The target is an autophagy-related protein from Tupanvirus.

Target sequence: MNKNKLTLGEKCIQIYPNKIPIIVNLKNINVTNFNNKFLVENDIEMSYVLVIIRRKIRIAHNESLCMFIGNNLVDSPDLVSTFYSKYKNQNDGCLHITVCKQNIFGK

Its site centres on an exposed strand, Lys37 to Glu41, with Leu8, Cys12, Ile15 and Tyr16 on one side and a helix bearing Ile52, Arg55 and Lys56 on the other. The starting design, a 92-residue minibinder, paired its fifth strand with that target strand.

Starting sequence: NSVSLEVEGGVSRLEVNIGGLDLEFVLTKKGLRVIDKDIGMETSFAEPDGLSKEAVREILRRFYERNIKDKLSEEDAKEMEEALEALIESFN

The predicted pose of the binder on its target:
Amino acid sequence: MNKNKLTLGEKCIQIYPNKIPIIVNLKNINVTNFNNKFLVENDIEMSYVLVIIRRKIRIAHNESLCMFIGNNLVDSPDLVSTFYSKYKNQNDGCLHITVCKQNIFGK
Amino acid sequence: NSVSLEVEGGVSRLEVNIGGLDLEFVLTKKGLRVIDKDIGMETSFAEPDGLSKEAVREILRRFYERNIKDKLSEEDAKEMEEALEALIESFN
């Protein structure tokens, strides 16, 4: 088969054309057996990603999470699909999101 | 095809290999994970207050209709529907 190295994101979209492939990287958050490869529906907001991550990790009720794409803080809860179109990683075809606790990034 | 449902300690785990789809469903009160084992990617569902059986049924119905049903023959679709119903019924 002359696949020519379909990226993970390209494979995901071939199988699930309604979904957005994302990779979640946890910064300074220790969790065992964290699966960081997610498919999300193309009509969800970025804030739902934090709902999902909050259920998978243990943080105190008085702690909050923030998201970055590269060095850019995600401070507006637009659709995941909008961010995917602008910022998908060309090497793997996925949107890379860094999640960290609020206290490290000052807000 | 293969279907395996295991319920242990508040966790329901359904593994299916039906019609070429190799999926794992992991269901707890805190959330539902659907893993496509061929690509290693997960769709996750959660609510802040946990999942009810009614919510699980609706989530799985929508997921099935959008992502599974049209990939399967009629016979395989029926088998998948039976497996998903068993998963739902295992949830308390």

Every structure and binding outcome here was computed, not measured.

## Mutant 1

Glu42Met replaced a fifth-strand glutamate that hydrogen-bonded to target Asn35 and formed a salt bridge with Lys56. Predicted affinity was severely compromised. Methionine kept the backbone pairing and the packing against target Phe38 but lost the polar side-chain bonds, suggesting that strand pairing alone was insufficient.

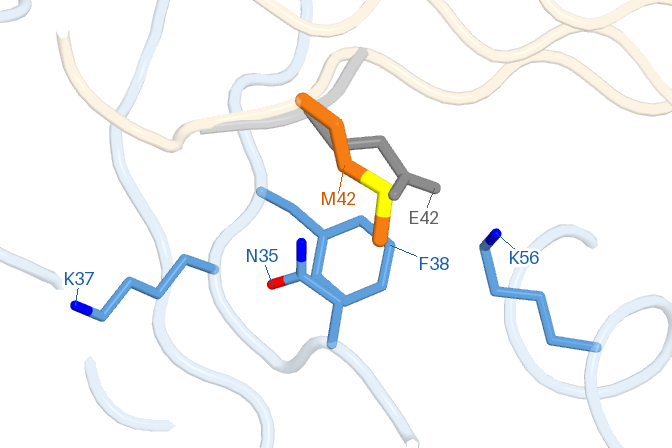
Glu42Met, with the old side chain gray, the new one orange, and target Asn35, Lys37, Phe38 and Lys56 blue. Each close-up shows one of several predicted models, with close polar atoms joined by dashes; the description keeps to bonds found in a majority of the models.

## Mutant 2

Leu23Met, Lys29Arg, Glu42Asp and Ala46Gly came together. Besides Glu42, only Ala46 had made substantial contact, with target Tyr48 and Arg55. Modelling suggested far poorer binding than the start, with no reliable pose. Aspartate may have been too short to stand in for glutamate, though that swap was not isolated.

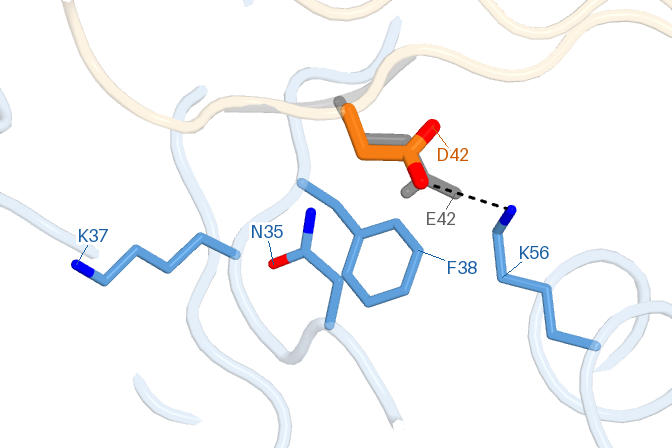
Glu42Asp beside target Asn35, Lys37, Phe38 and Lys56.

## Mutant 3

Gly31Glu added a side chain at a fourth-strand position without steady target contact. In predicted binding, this mutant outperformed the start and became the running best. Glu31 formed a salt bridge with target Lys56, plausibly complementing that basic helix, while binder Thr43 gained hydrogen bonds to target Lys19 and Leu39.

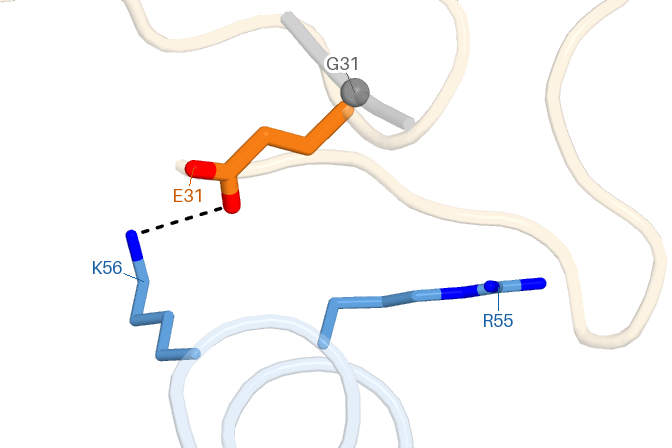
Gly31Glu beside target Arg55 and Lys56.

## Mutant 4

Glu31Arg, Ile39Phe, Gly40Asn and Phe63Leu altered that bridging residue and others near target Cys12, Tyr16, Lys19 and Lys37. Predicted affinity fell sharply, and no convincing complex emerged. Arginine could have repelled target Lys56, but crowding by the new phenylalanine was also possible.

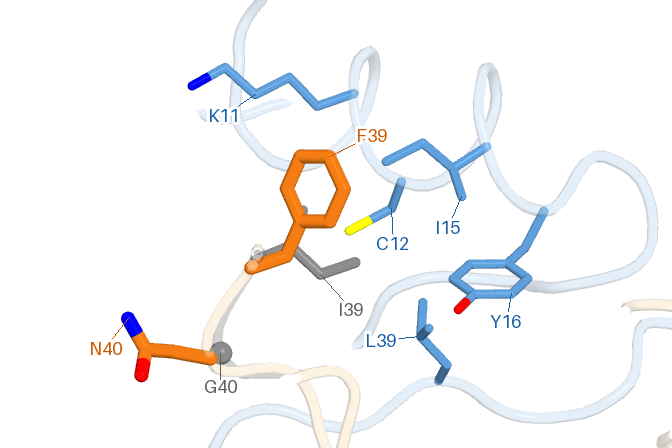
Ile39Phe and Gly40Asn overlaid on the earlier pose, near target Cys12, Ile15 and Tyr16.

## Mutant 5

Lys30Arg, Asp38Ser, Thr43Leu and Leu51Met were combined. Only Thr43 had been well engaged, hydrogen-bonding to target Lys19 and the Leu39 backbone. The calculations suggested better binding, and all four swaps were carried forward. Leu43 now packed against those same target residues, and Arg30 hydrogen-bonded to the backbone of target Arg55, a residue that binder Glu31 and Ser44 also engaged. Either patch could have supplied the gain.

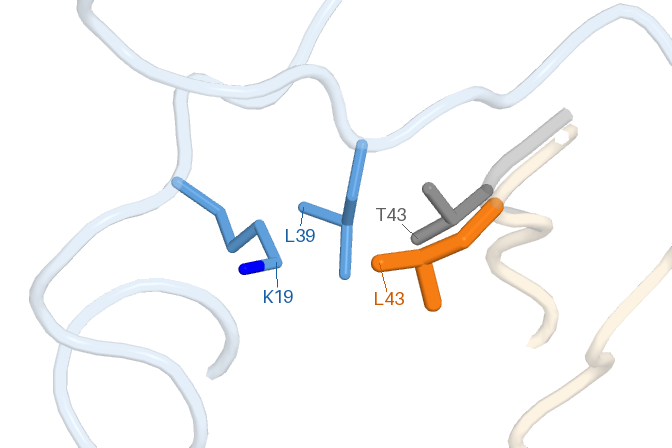
Thr43Leu beside target Lys19 and Leu39.

## Mutant 6

Leu23Asp, Glu31Leu, Phe45Leu and Asn67Asp came next. Glu31 had bridged to target Arg55 and Lys56, and Asn67 had rested on Tyr16. Predicted binding fell far short of the running best, without a dependable pose. Lost charge pairing or a disturbed binder fold might have been responsible.

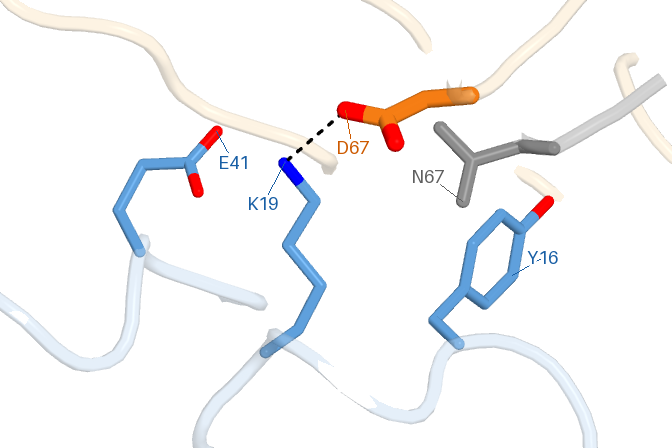
Asn67Asp beside target Tyr16, Lys19 and Glu41.

## Mutant 7

Ile39Asn, Met41Phe and Phe63Tyr changed three hydrophobic residues. Ile39 had covered target Cys12, Ile15 and Tyr16, Met41 had filled a pocket including Leu8, Pro21 and Phe38, and Phe63 had touched Tyr16. Modelled affinity was badly compromised. Phe41 still occupied the pocket, but Asn39 left target Ile15 and Tyr16, and Tyr63 only grazed Tyr16. Uncovering that patch probably hurt.

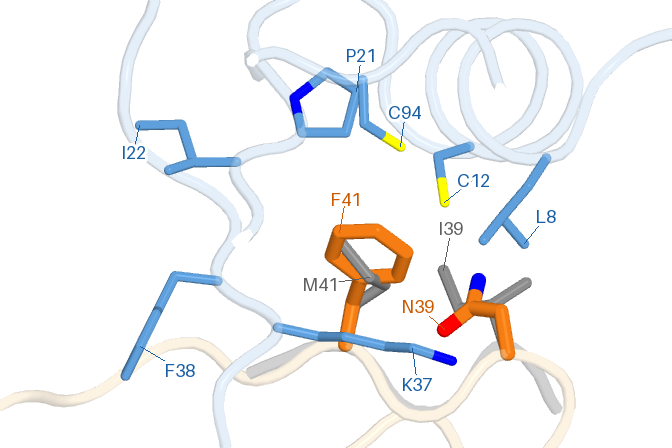
Met41Phe and Ile39Asn among target Leu8, Cys12, Pro21, Lys37 and Phe38.

## Mutant 8

Of the residues changed by Asn1Ser, Ser44Leu and Arg66Lys, only Ser44, just past the fifth strand, had held a steady contact, a hydrogen bond to target Arg55. Modelling pointed to better binding, making this the running best.

Leu44 nestled against target Phe38, Val40 and Ile52 and extended the backbone pairing at Leu39, while Lys66 formed a salt bridge with target Glu41. These gains apparently outweighed the loss of the binder's Glu31 salt bridges and Arg30 hydrogen bond, though no single swap could be credited.

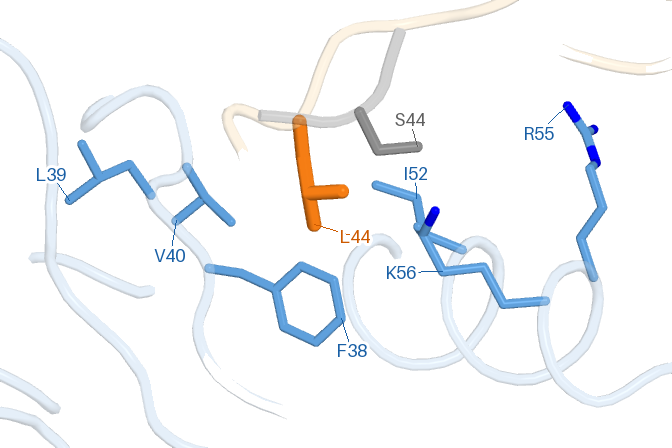
Ser44Leu beside target Phe38, Leu39, Val40 and Ile52.

## Mutant 9

Glu42Gln neutralized the side chain paired with target Lys56. This mutant greatly underperformed the running best in predicted binding. The pose shifted, leaving Gln42 merely brushing target Leu39. Since glutamine nearly matches glutamate in shape, the charge seemed to be what mattered.

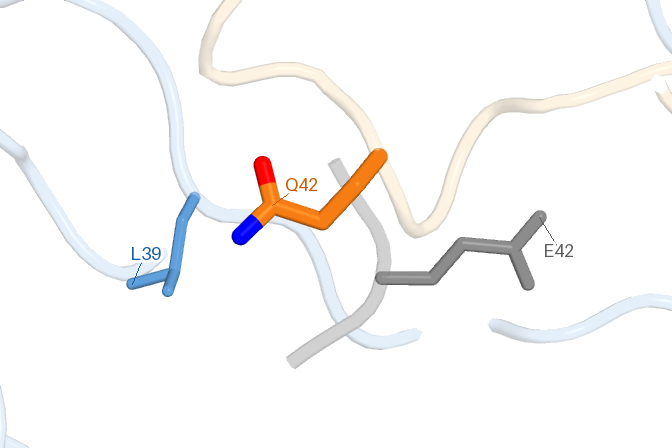
Glu42Gln near target Leu39, with the old binder overlaid on the new pose.

## Mutant 10

Asp36Ile replaced a fourth-strand residue that both packed against and hydrogen-bonded to target Tyr16. Predicted affinity was reduced. Isoleucine kept the packing without the hydrogen bond, and binder Ile39 and Leu43 lost contact with the tyrosine. Aspartate may have helped position that ring.

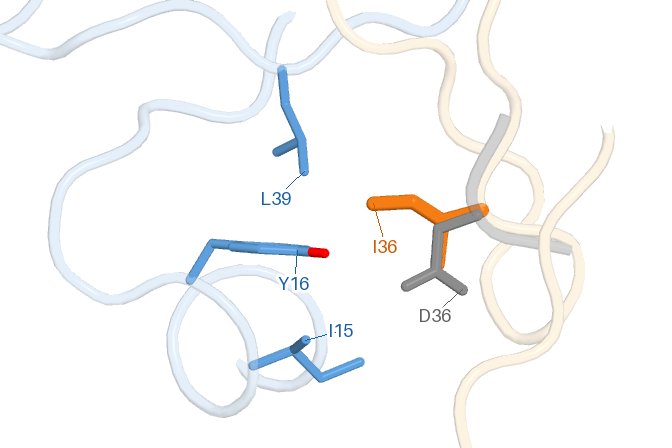
Asp36Ile beside target Ile15, Tyr16 and Leu39.

## Mutant 11

Asp36Ser, Glu47Gln and Lys71Arg were made together. Asp36 and Lys71 had both contacted target Tyr16, the lysine also bonding to the Ile15 backbone, while Glu47 was peripheral. The calculations suggested much poorer binding and could not place the binder reliably. Disruption around target Tyr16 was one possible cause.

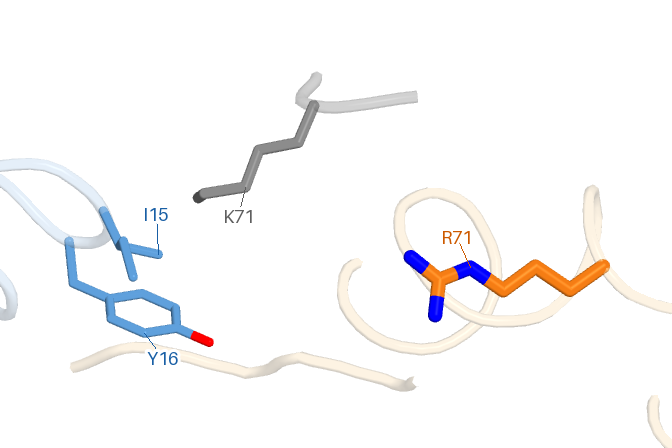
Lys71Arg overlaid on the earlier pose, near target Ile15 and Tyr16.

## Mutant 12

Met41Ile, Glu42Asn, Leu43Asn and Lys71Arg changed that lysine again, along with the stretch lying against target Lys37 to Leu39. Predicted binding trailed the running best by far, with no trustworthy pose. Pocket fit, charge pairing and hydrophobic packing could all have suffered.

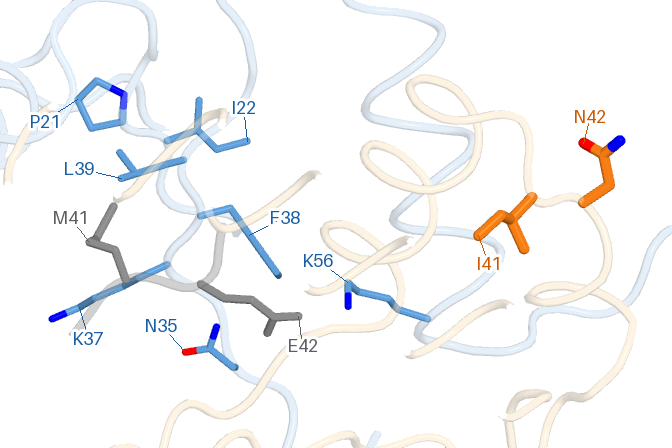
Met41Ile and Glu42Asn overlaid on the earlier pose, near target Pro21, Asn35, Phe38 and Lys56.

## Mutant 13

Thr28Asp, Asp36Leu, Gly40Glu and Leu43Asp affected two residues with little or no target contact, plus Asp36 and Leu43, both against target Tyr16. Computed affinity dropped steeply, and the pose was uncertain. Leucine cannot supply Asp36's hydrogen bond, and aspartate probably suited Leu43's packing role poorly.

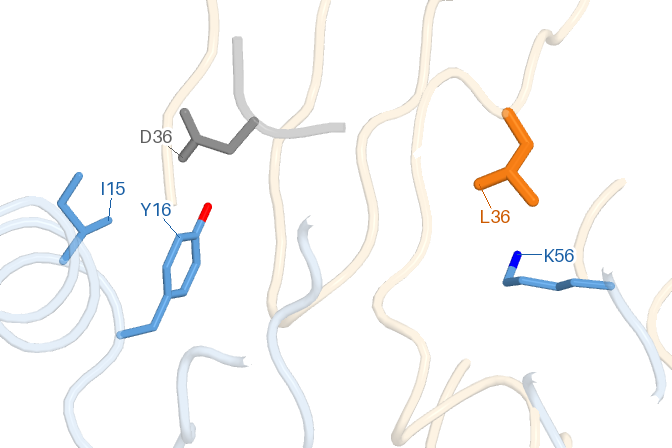
Asp36Leu overlaid on the earlier pose, with target Ile15, Tyr16 and Lys56.

## Mutant 14

Leu44Lys replaced the leucine seated on target Phe38, Val40 and Ile52. Modelling indicated far weaker binding. Lysine lost that packing and the backbone bond to target Leu39, and lay near the likewise positive Arg55. This argued that the binder's Leu44 made a substantial hydrophobic contribution.

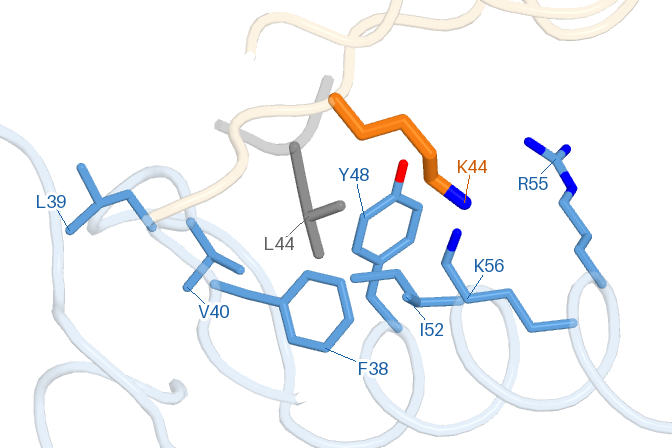
Leu44Lys beside target Phe38, Val40, Ile52 and Arg55.

## Mutant 15

Glu42Gly removed the side chain that reached target Asn35 and Lys56. Predicted binding was far below the running best, and no credible pose remained. Beyond losing those bonds, glycine may have loosened the binder's strand.

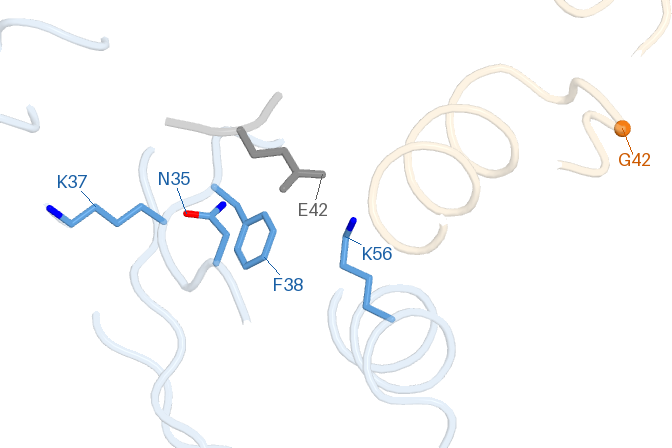
Glu42Gly overlaid on the earlier pose, near target Asn35, Lys37, Phe38 and Lys56.

## Mutant 16

Arg33Leu, Asp36Ile, Glu42Phe and Lys71Tyr replaced charged residues facing target Lys56 or Tyr16. Expected affinity was heavily compromised, with no well-defined complex. Any relief of repulsion between binder Arg33 and target Lys56 was presumably swamped by losing Glu42 and Asp36.

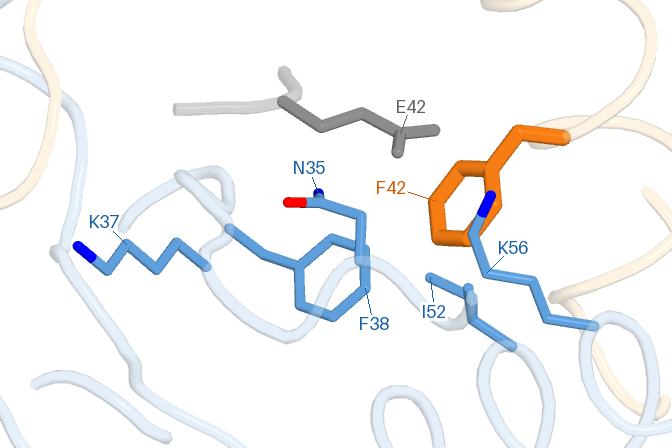
Glu42Phe overlaid on the earlier pose, near target Asn35, Phe38, Ile52 and Lys56.

## Mutant 17

Asp36Leu, Met41Glu, Leu43Asp and Phe91Leu changed three residues contacting target Tyr16 or Leu39, and one without steady contact. The prediction was for much poorer binding, with the binder's placement unresolved. Burying carboxylates where Met41 and Leu43 had packed was likely costly.

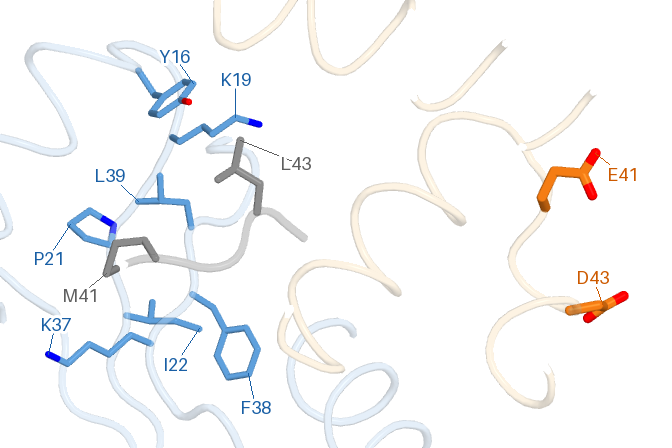
Met41Glu and Leu43Asp overlaid on the earlier pose, near target Tyr16, Lys19, Pro21 and Leu39.

## Mutant 18

Met41Phe alone changed the residue in the pocket around target Leu8, Cys12 and Pro21. Predicted binding roughly paralleled the running best, which was retained. Phenylalanine touched the same residues, so the pocket appeared to accept either large hydrophobic side chain. That pointed to Ile39Asn or Phe63Tyr as the trouble in mutant 7, although the background differed.

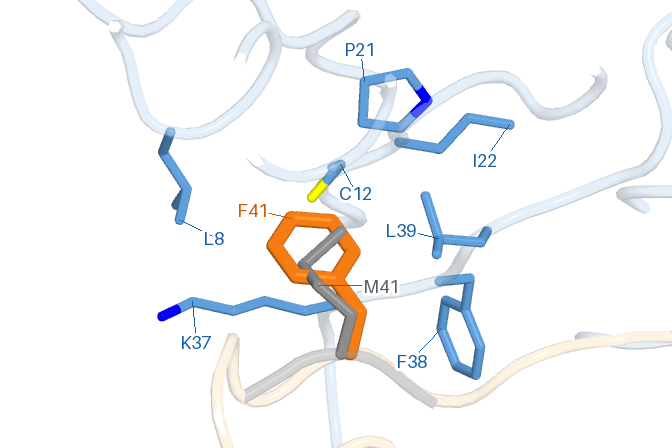
Met41Phe among target Leu8, Cys12, Pro21, Phe38 and Leu39.

## What the predictions favor

The overall best was mutant 8, with a confidently modelled interface and far better predicted binding than the start. It carried Asn1Ser, Lys30Arg, Gly31Glu, Asp38Ser, Thr43Leu, Ser44Leu, Leu51Met and Arg66Lys.

Final sequence: SSVSLEVEGGVSRLEVNIGGLDLEFVLTKRELRVIDKSIGMELLFAEPDGMSKEAVREILRRFYEKNIKDKLSEEDAKEMEEALEALIESFN

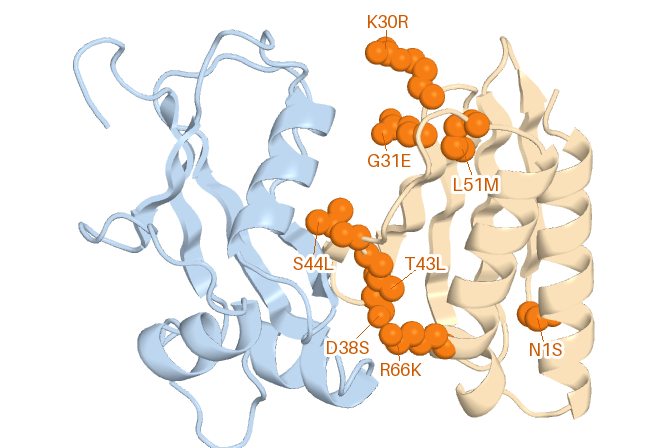
The final complex, with the target pale blue, the binder pale orange and side chains changed from the start as orange spheres.

The predictions favor a binder whose residues 41 to 44 run along the target's exposed strand. Position 41 takes a large hydrophobic side chain, methionine or phenylalanine. Position 42 calls for glutamate, reaching target Asn35 and Lys56. Leucine suits position 44, over target Phe38, Val40 and Ile52, and apparently also 43, which was never changed alone.

Around that core, the models favor keeping target Tyr16 hydrogen-bonded by binder Asp36 and covered by Ile39, Asn67 and Lys71. Glutamate at binder position 31 helped, though its salt bridges did not persist. The changes to avoid in the binder are replacing Glu42, even with glutamine, stripping its contacts with target Tyr16, and putting charge at the hydrophobic positions 41, 43 and, most clearly, 44.